The target is a lamin tail domain-containing protein from Halobacteriales.

Target sequence: MTNDQERVHPTTLVLDEIHENPADRDAHHLNEEFVAFENDGPLPLAIGGWTVADESGAEYRFPKGTSLEAGERLVLRSGSGTDTDSTLYWSASEPVWANPGDTVVVRDAEGRVRIRESYNE

Starting minibinder: EEEVAKKIMKAAEEFIKRNPDVDPYDLLEEFVEQLENFIENGVKNPKVRKEYEKVLKKLKKMMEEIEEEEEKEEEEEQ

Predicted starting complex, target first:
Amino acid sequence: MTNDQERVHPTTLVLDEIHENPADRDAHHLNEEFVAFENDGPLPLAIGGWTVADESGAEYRFPKGTSLEAGERLVLRSGSGTDTDSTLYWSASEPVWANPGDTVVVRDAEGRVRIRESYNE
Amino acid sequence: EEEVAKKIMKAAEEFIKRNPDVDPYDLLEEFVEQLENFIENGVKNPKVRKEYEKVLKKLKKMMEEIEEEEEKEEEEEQ
């Protein structure tokens, strides 16, 4: 019973914004749902293979080679699209981020928890 | 020409100051881990790699100085 929860390891990746969207669930409205990250540190940060998950276990894995320069912002939209340097697409078929509340968990490529942040309405 | 390593070190010191609730030693360890991984797996340009290696050396020296200062304070309080 003691500490089954994993320690959150320090990182310069911060969750800058979460925007959940309870729209009609078509692909057009899924892209209004997003999370935004920023590298708030002084060094470039390689995040290839890192994962973003909600409490229910839906999981997104950053492509190999993904990195953020110091101060760079990256948006992960829930729907479909063509990845750019600043916007990635989860390609989910339904909303990821629950409106009553959810927990954003980011793990590095070795599985260590780097972000665990909860929100509620 | 540019003193890239010096600029990065100044930014690292500023970041530590902005985050007073985090032990500076722990932040330095994370910076070292990030940089070692990037040097090993991500940097192709040898000039950029050299600058990052300078930063790595300076970060490790800062960690050593913290360790020495803490050891010294323990001895003096005795």

Every structure and outcome here comes from prediction, and nothing has been measured.

## Design 1: positions 11, 15, 30 and 38

The binder changes Ala11 to Ile, Phe15 to Leu, Glu30 to Arg and Phe38 to Leu. On the target, Ala11 touches Pro42, Phe15 covers Thr12 and Asp40 through Pro42, Glu30 pairs with Arg114, and Phe38 meets Pro44.

The design ranks far lower than the starting binder, with no reliable pose. Lost rings and charge repulsion are plausible causes, but cannot be separated.

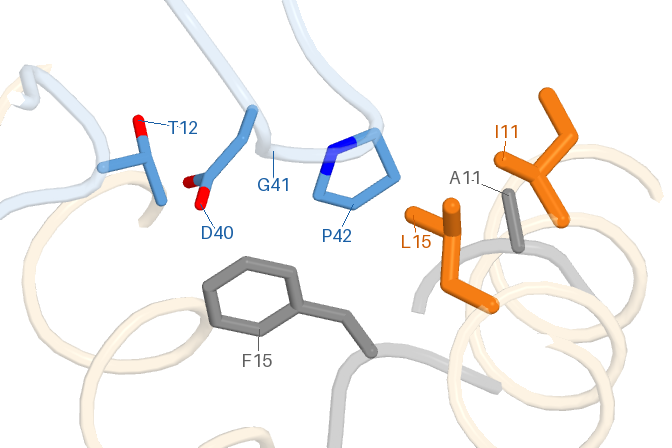
Phe15 to Leu and Ala11 to Ile near target Thr12 and Asp40 through Pro42, with old side chains gray, new ones orange and target residues blue. In every panel, a dashed line is a polar contact in that particular model; some don't hold up in repeat predictions, and the text doesn't count them.

## Design 2: position 34

Binder Gln34, which rests against the target's Leu45, goes to Arg.

This alone is predicted to be very harmful, leaving the binder's placement uncertain. A long, charged side chain probably fits poorly against this largely nonpolar loop.

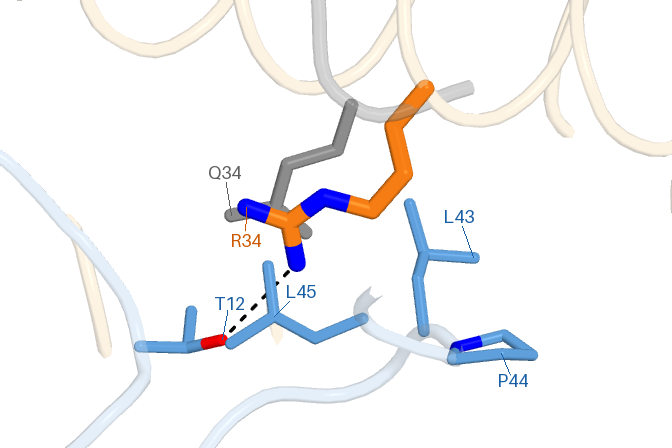
Gln34 to Arg beside target Thr12, Leu43, Pro44 and Leu45.

## Design 3: position 8

Changing Ile8 to Met alters a contact with the target's Leu43.

The result ranks lower. Met still reaches Leu43, and binder Gln34 gains a backbone hydrogen bond to target Pro44. However, binder Arg18 loses its bond to the target's Asp40 backbone, and Glu33 its salt bridge to target Arg114, suggesting a small shift in seating.

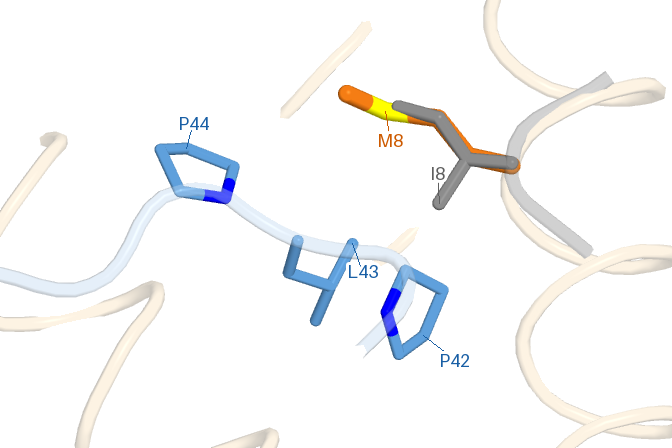
Ile8 to Met near target Pro42, Leu43 and Pro44.

## Design 4: positions 18, 31, 33 and 35

The substitutions are Arg18 to Leu, Phe31 to Val, Glu33 to Ser and Leu35 to Gln. Across the interface, Arg18 pairs with Asp40, Phe31 contacts Thr12, Pro42 and Leu43, Glu33 pairs with Arg112 and Arg114, and Leu35 grazes Leu43.

The combination ranks much worse and has no dependable pose. Removing salt bridges and nonpolar bulk together may cost too much.

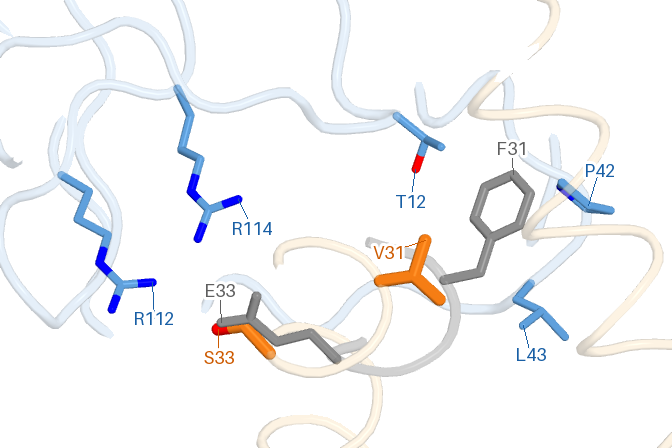
Phe31 to Val and Glu33 to Ser with target Thr12, Pro42, Leu43, Arg112 and Arg114.

## Design 5: positions 15, 34, 35 and 37

Here the binder takes Phe15 to Trp, Gln34 to Arg, Leu35 to Lys and Asn37 to Asp. Phe15 covers the target's Asp40 loop and Gln34 meets its Leu45, while Leu35 and Asn37 brush its Leu43 and Ala46.

It ranks far below the parent, without a convincing pose. Arg34 is very harmful alone, so this says little about Trp.

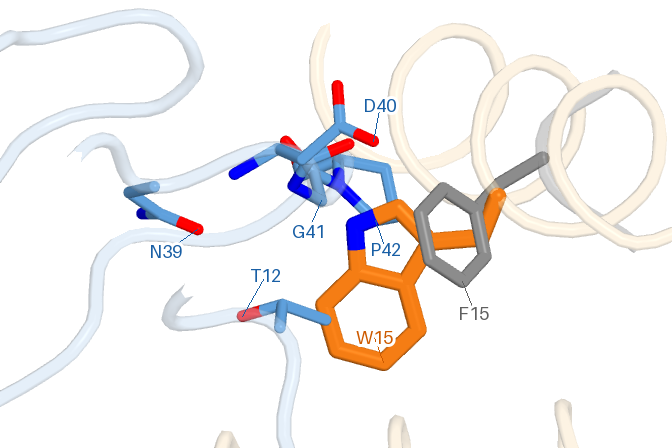
Phe15 to Trp, overlaid on the parent's pose, with target Thr12 and Asn39 through Pro42.

## Design 6: positions 8, 15, 34 and 52

This design changes Ile8 to Leu, Phe15 to Val, Gln34 to Asn and Tyr52 to Leu. The originals contact the target's Leu43, Asp40 loop, Leu45 and Pro44, respectively.

The set is predicted to be very harmful, and no clear complex emerges. Shorter side chains may leave gaps along the loop.

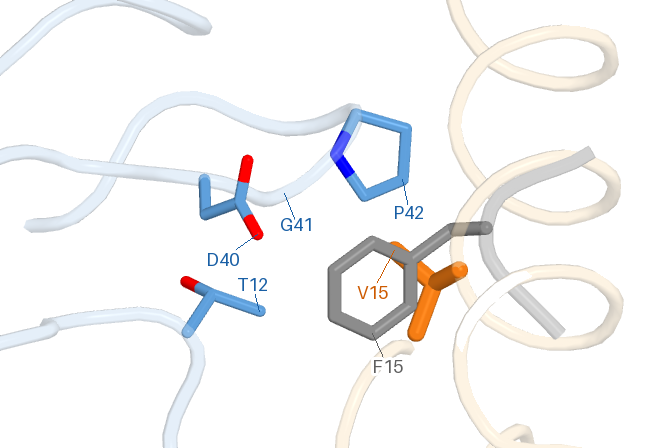
Phe15 to Val, overlaid on the parent's pose, with target Thr12 and Asp40 through Pro42.

## Design 7: position 15

Binder Phe15 goes to Arg, replacing the ring over target Thr12 and Asp40 through Pro42.

It ranks worse. Arg15 forms a salt bridge and backbone hydrogen bond with target Asp40, but the ring's packing disappears, as does binder Arg18's backbone bond. Charge pairing apparently cannot replace a flat surface here.

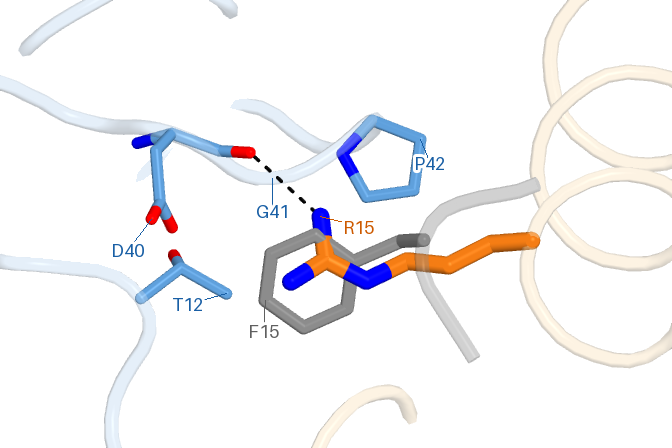
Phe15 to Arg beside target Thr12 and Asp40 through Pro42.

## Design 8: position 33

Glu33 to Ser removes the binder's partner for both Arg112 and Arg114 on the target.

The substitution is predicted to be harmless, although Ser makes no lasting contact. These salt bridges probably add little, as is common where water competes for the charges. The parent stays.

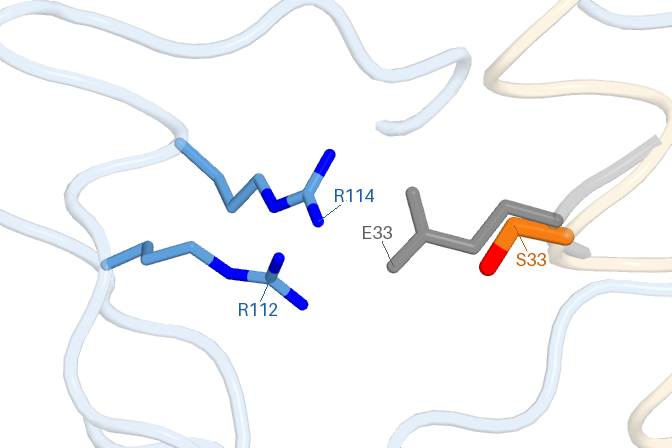
Glu33 to Ser opposite target Arg112 and Arg114.

## Design 9: position 15

Binder Phe15, lying across the target's Thr12 and Asp40 loop, goes to Gln.

The design ranks lower. Gln only skims Thr12, and binder Arg18 again loses its backbone bond. A flexible polar chain seems a poor substitute for the ring.

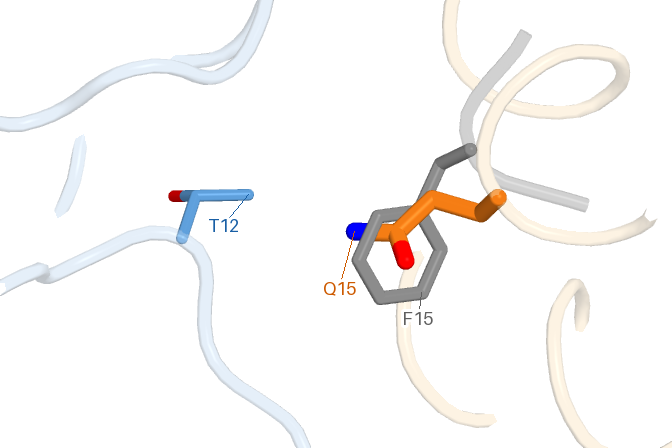
Phe15 to Gln near target Thr12, with the old binder overlaid on the new pose.

## Design 10: position 42

Binder Gly42, in the second helix, has no steady target contact and goes to Ile.

This ranks higher and becomes the parent. Ile42 nestles against target Ala46, Gly65 and Ser67. Binder Phe38 now reaches Ser67 too, and Gln34 hydrogen-bonds to the backbone of target Leu43 and Pro44. The added bulk likely fills unused space beside these small residues.

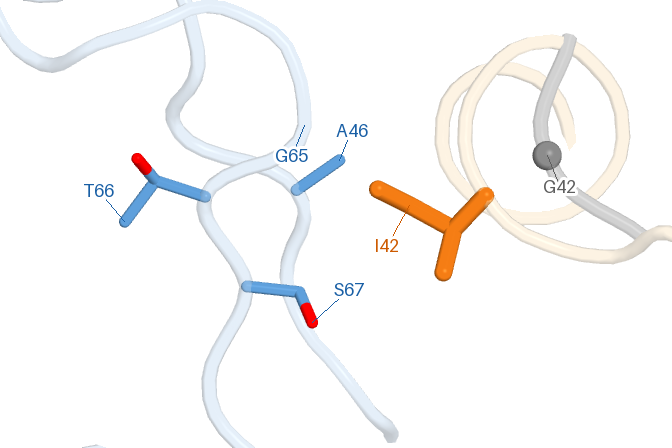
Gly42 to Ile against target Ala46, Gly65, Thr66 and Ser67.

## Design 11: positions 12, 33, 34 and 42

The binder changes Ala12 to Ser, Glu33 to Gly, Gln34 to Pro and Ile42 to Val. On the target, these touch Pro42, Arg112, Leu43 through Leu45, and the Ala46 patch, respectively.

The ranking falls sharply, and no pose is trustworthy. Adjacent Gly and Pro could disrupt the second helix, though neither is tested alone.

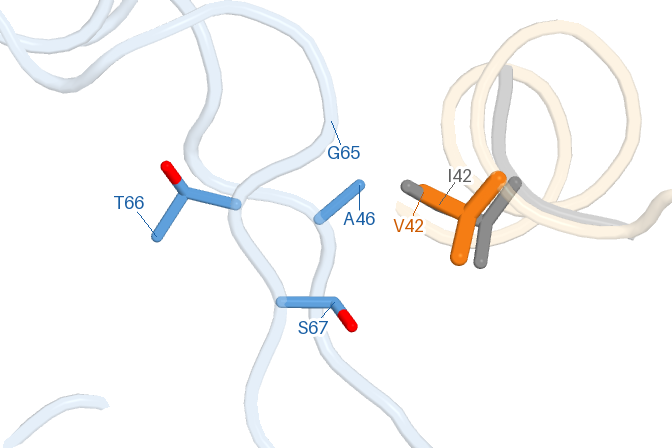
Ile42 to Val near target Ala46, Gly65, Thr66 and Ser67.

## Design 12: position 15

In this parent, Phe15 touches the target's Thr12, Gly41 and Pro42. It goes to Tyr.

The substitution is predicted to be helpful and is kept. Tyr holds those contacts and also reaches target Asp40, probably because it preserves the flat ring while adding a polar tip.

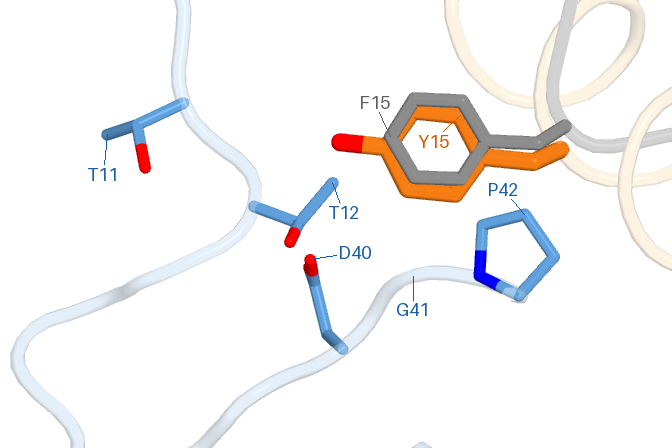
Phe15 to Tyr with target Thr11, Thr12 and Asp40 through Pro42.

## Design 13: positions 1, 11, 12 and 26

The binder takes Glu1 to Ser, Ala11 to Glu, Ala12 to Val and Asp26 to Glu. Both alanines touch target Pro42, while Glu1 and Asp26 have no steady partner.

Together they rank better and are all carried forward. Val12 stays on Pro42, Glu11 only grazes it, and Ser1 remains free. The longer Glu26 pairs with target Arg7 and touches its Pro10. Binder Val22 also reaches Pro10, and Tyr15 hydrogen-bonds to target Asp40, though some packing on target Leu43 is lost. The broader interface may explain the gain, but no substitution can claim it alone.

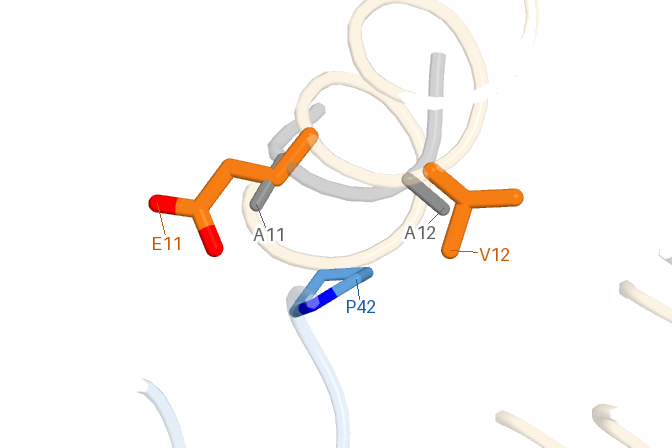
Ala12 to Val and Ala11 to Glu beside target Pro42.

## Design 14: positions 8, 15, 27 and 52

Next come Ile8 to Ala, Tyr15 to Ala, Leu27 to Pro and Tyr52 to Pro. Ile8 brushes the target's Pro42 and Leu43, Tyr15 covers its Asp40 loop, Leu27 skims its Pro10, and Tyr52 meets its Pro44.

This ranks far worse, with no settled pose. Losing rings while putting prolines into helices likely damages both interface and fold.

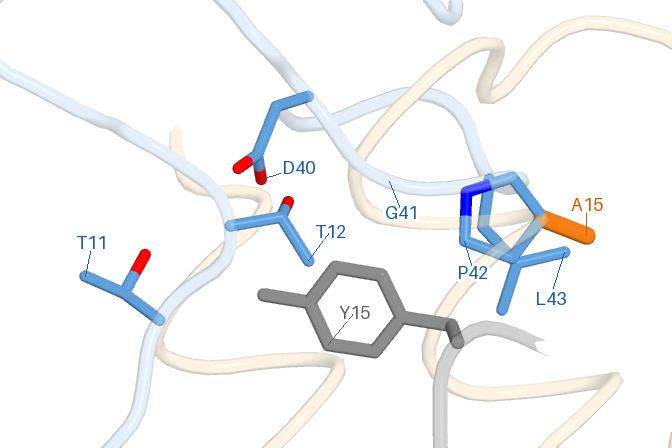
Tyr15 to Ala, overlaid on the parent's pose, with target Thr11, Thr12 and Asp40 through Leu43.

## Design 15: position 11

Binder Glu11, in light contact with target Pro42, goes to Phe.

The change is predicted to be harmful. Phe11 covers target Thr12 and Asp40 through Pro42, but binder Tyr15 loses its Thr12 contact and hydrogen bond, and Val12 leaves Pro42. The rings appear to compete for one surface.

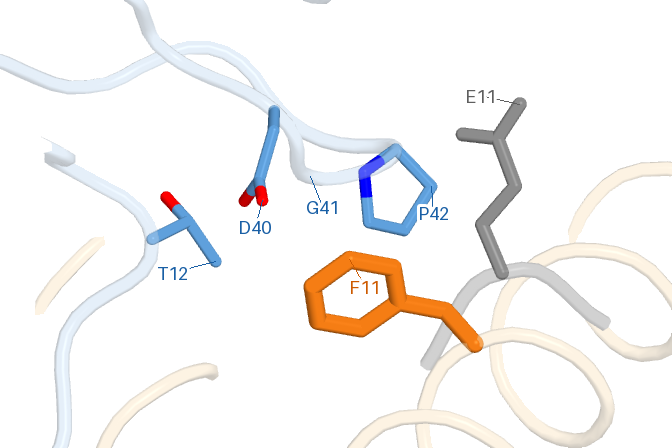
Glu11 to Phe near target Thr12 and Asp40 through Pro42, with the old binder overlaid on the new pose.

## Design 16: positions 22, 30, 33 and 38

The substitutions are Val22 to Met, Glu30 to Trp, Glu33 to Asp and Phe38 to Leu. On the target, Val22 and Glu30 touch Pro10, Glu30 and Glu33 pair with Arg114 and Arg112, and Phe38 spans Pro44 and Ser67.

The design ranks lower. Trp30 spreads over target Pro10 through Thr12, Leu45, Trp50 and Arg114, yet both salt bridges vanish, Leu38 misses Ser67, and Met22 just brushes Thr11. Binder Val12 and Tyr15 also leave target Pro42, so the new packing may come at the expense of the old.

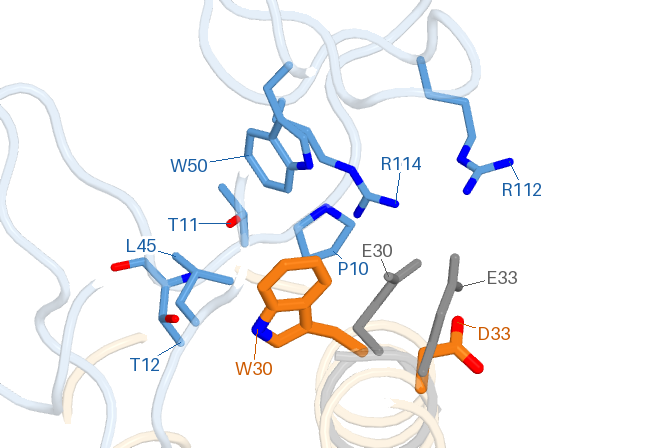
Glu30 to Trp and Glu33 to Asp with target Pro10 through Thr12, Leu45, Trp50, Arg112 and Arg114.

## Design 17: positions 11, 15, 22 and 52

The binder changes Glu11 to Pro, Tyr15 to Phe, Val22 to Tyr and Tyr52 to Gln. The originals meet the target's Pro42, Asp40 loop, Pro10 and Pro44, respectively.

It ranks worse than the parent. Phe15 and Tyr22 keep their packing, but binder positions 15 and 18 lose hydrogen bonds to target Asp40, and Gln52 scarcely reaches Pro44. Those losses, or helix strain from Pro11, could be responsible.

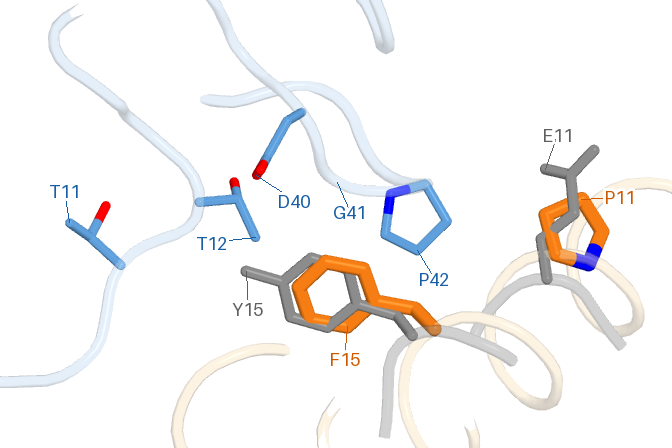
Tyr15 to Phe and Glu11 to Pro near target Thr11, Thr12 and Asp40 through Pro42.

## Design 18: position 31

Binder Phe31, which contacts target Thr12, Pro42 and Leu43, goes to Leu.

The ranking is essentially unchanged, and the parent stays. Leu31 keeps only Leu43, and binder Tyr15 loses its hydrogen bond. Binder Gln34 now bonds to target Thr12 and Leu35 leans on Leu43, which may compensate.

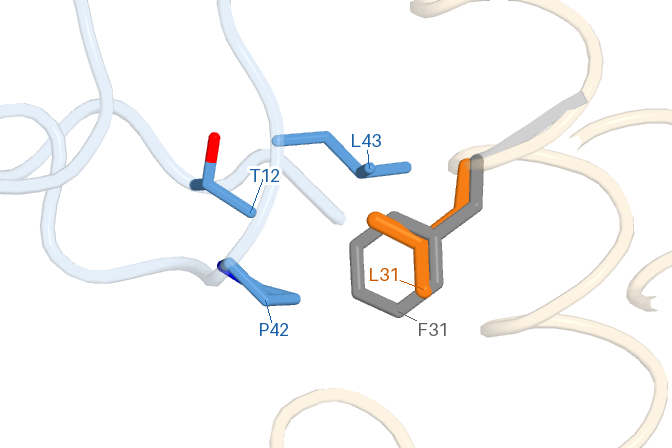
Phe31 to Leu beside target Thr12, Pro42 and Leu43.

## What the predictions favor

The best is design 13, which ranks far above the start and has a confidently predicted interface. It carries Gly42 to Ile, Phe15 to Tyr, Glu1 to Ser, Ala11 to Glu, Ala12 to Val and Asp26 to Glu.

Final sequence: SEEVAKKIMKEVEEYIKRNPDVDPYELLEEFVEQLENFIENIVKNPKVRKEYEKVLKKLKKMMEEIEEEEEKEEEEEQ

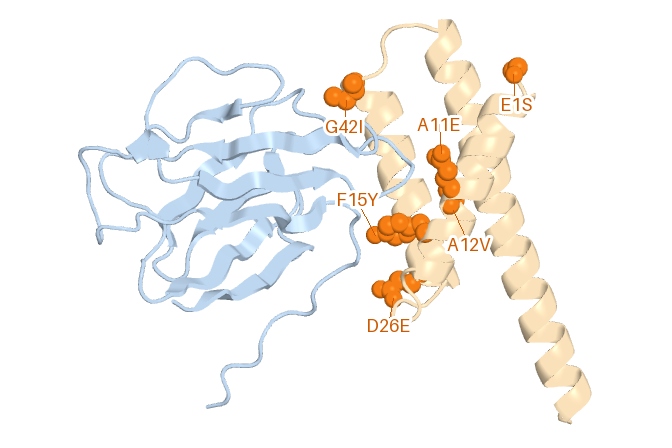
The final complex, with the target pale blue, the binder pale orange and side chains that differ from the start as orange spheres.

The predictions favor a binder that hugs the target's loop from Asp40 to Ala46. The clearest preferences are an aromatic ring at binder position 15, with Tyr ahead of Phe, nonpolar bulk such as Ile at 42, and Gln over Arg at 34. Position 8 prefers Ile to Met, while 31 accepts Phe or Leu.

Binder Val12, Phe38 and Tyr52 cover the loop's prolines, Arg18 bonds to its backbone, and Glu26 and Glu30 pair with target arginines, though none is tested alone. The salt bridges of binder Glu33 look dispensable.

On the binder, the predictions argue against Arg or Gln at 15, a competing ring at 11 and, less certainly, prolines within helices. New contacts seem most useful when they extend the interface without displacing existing packing.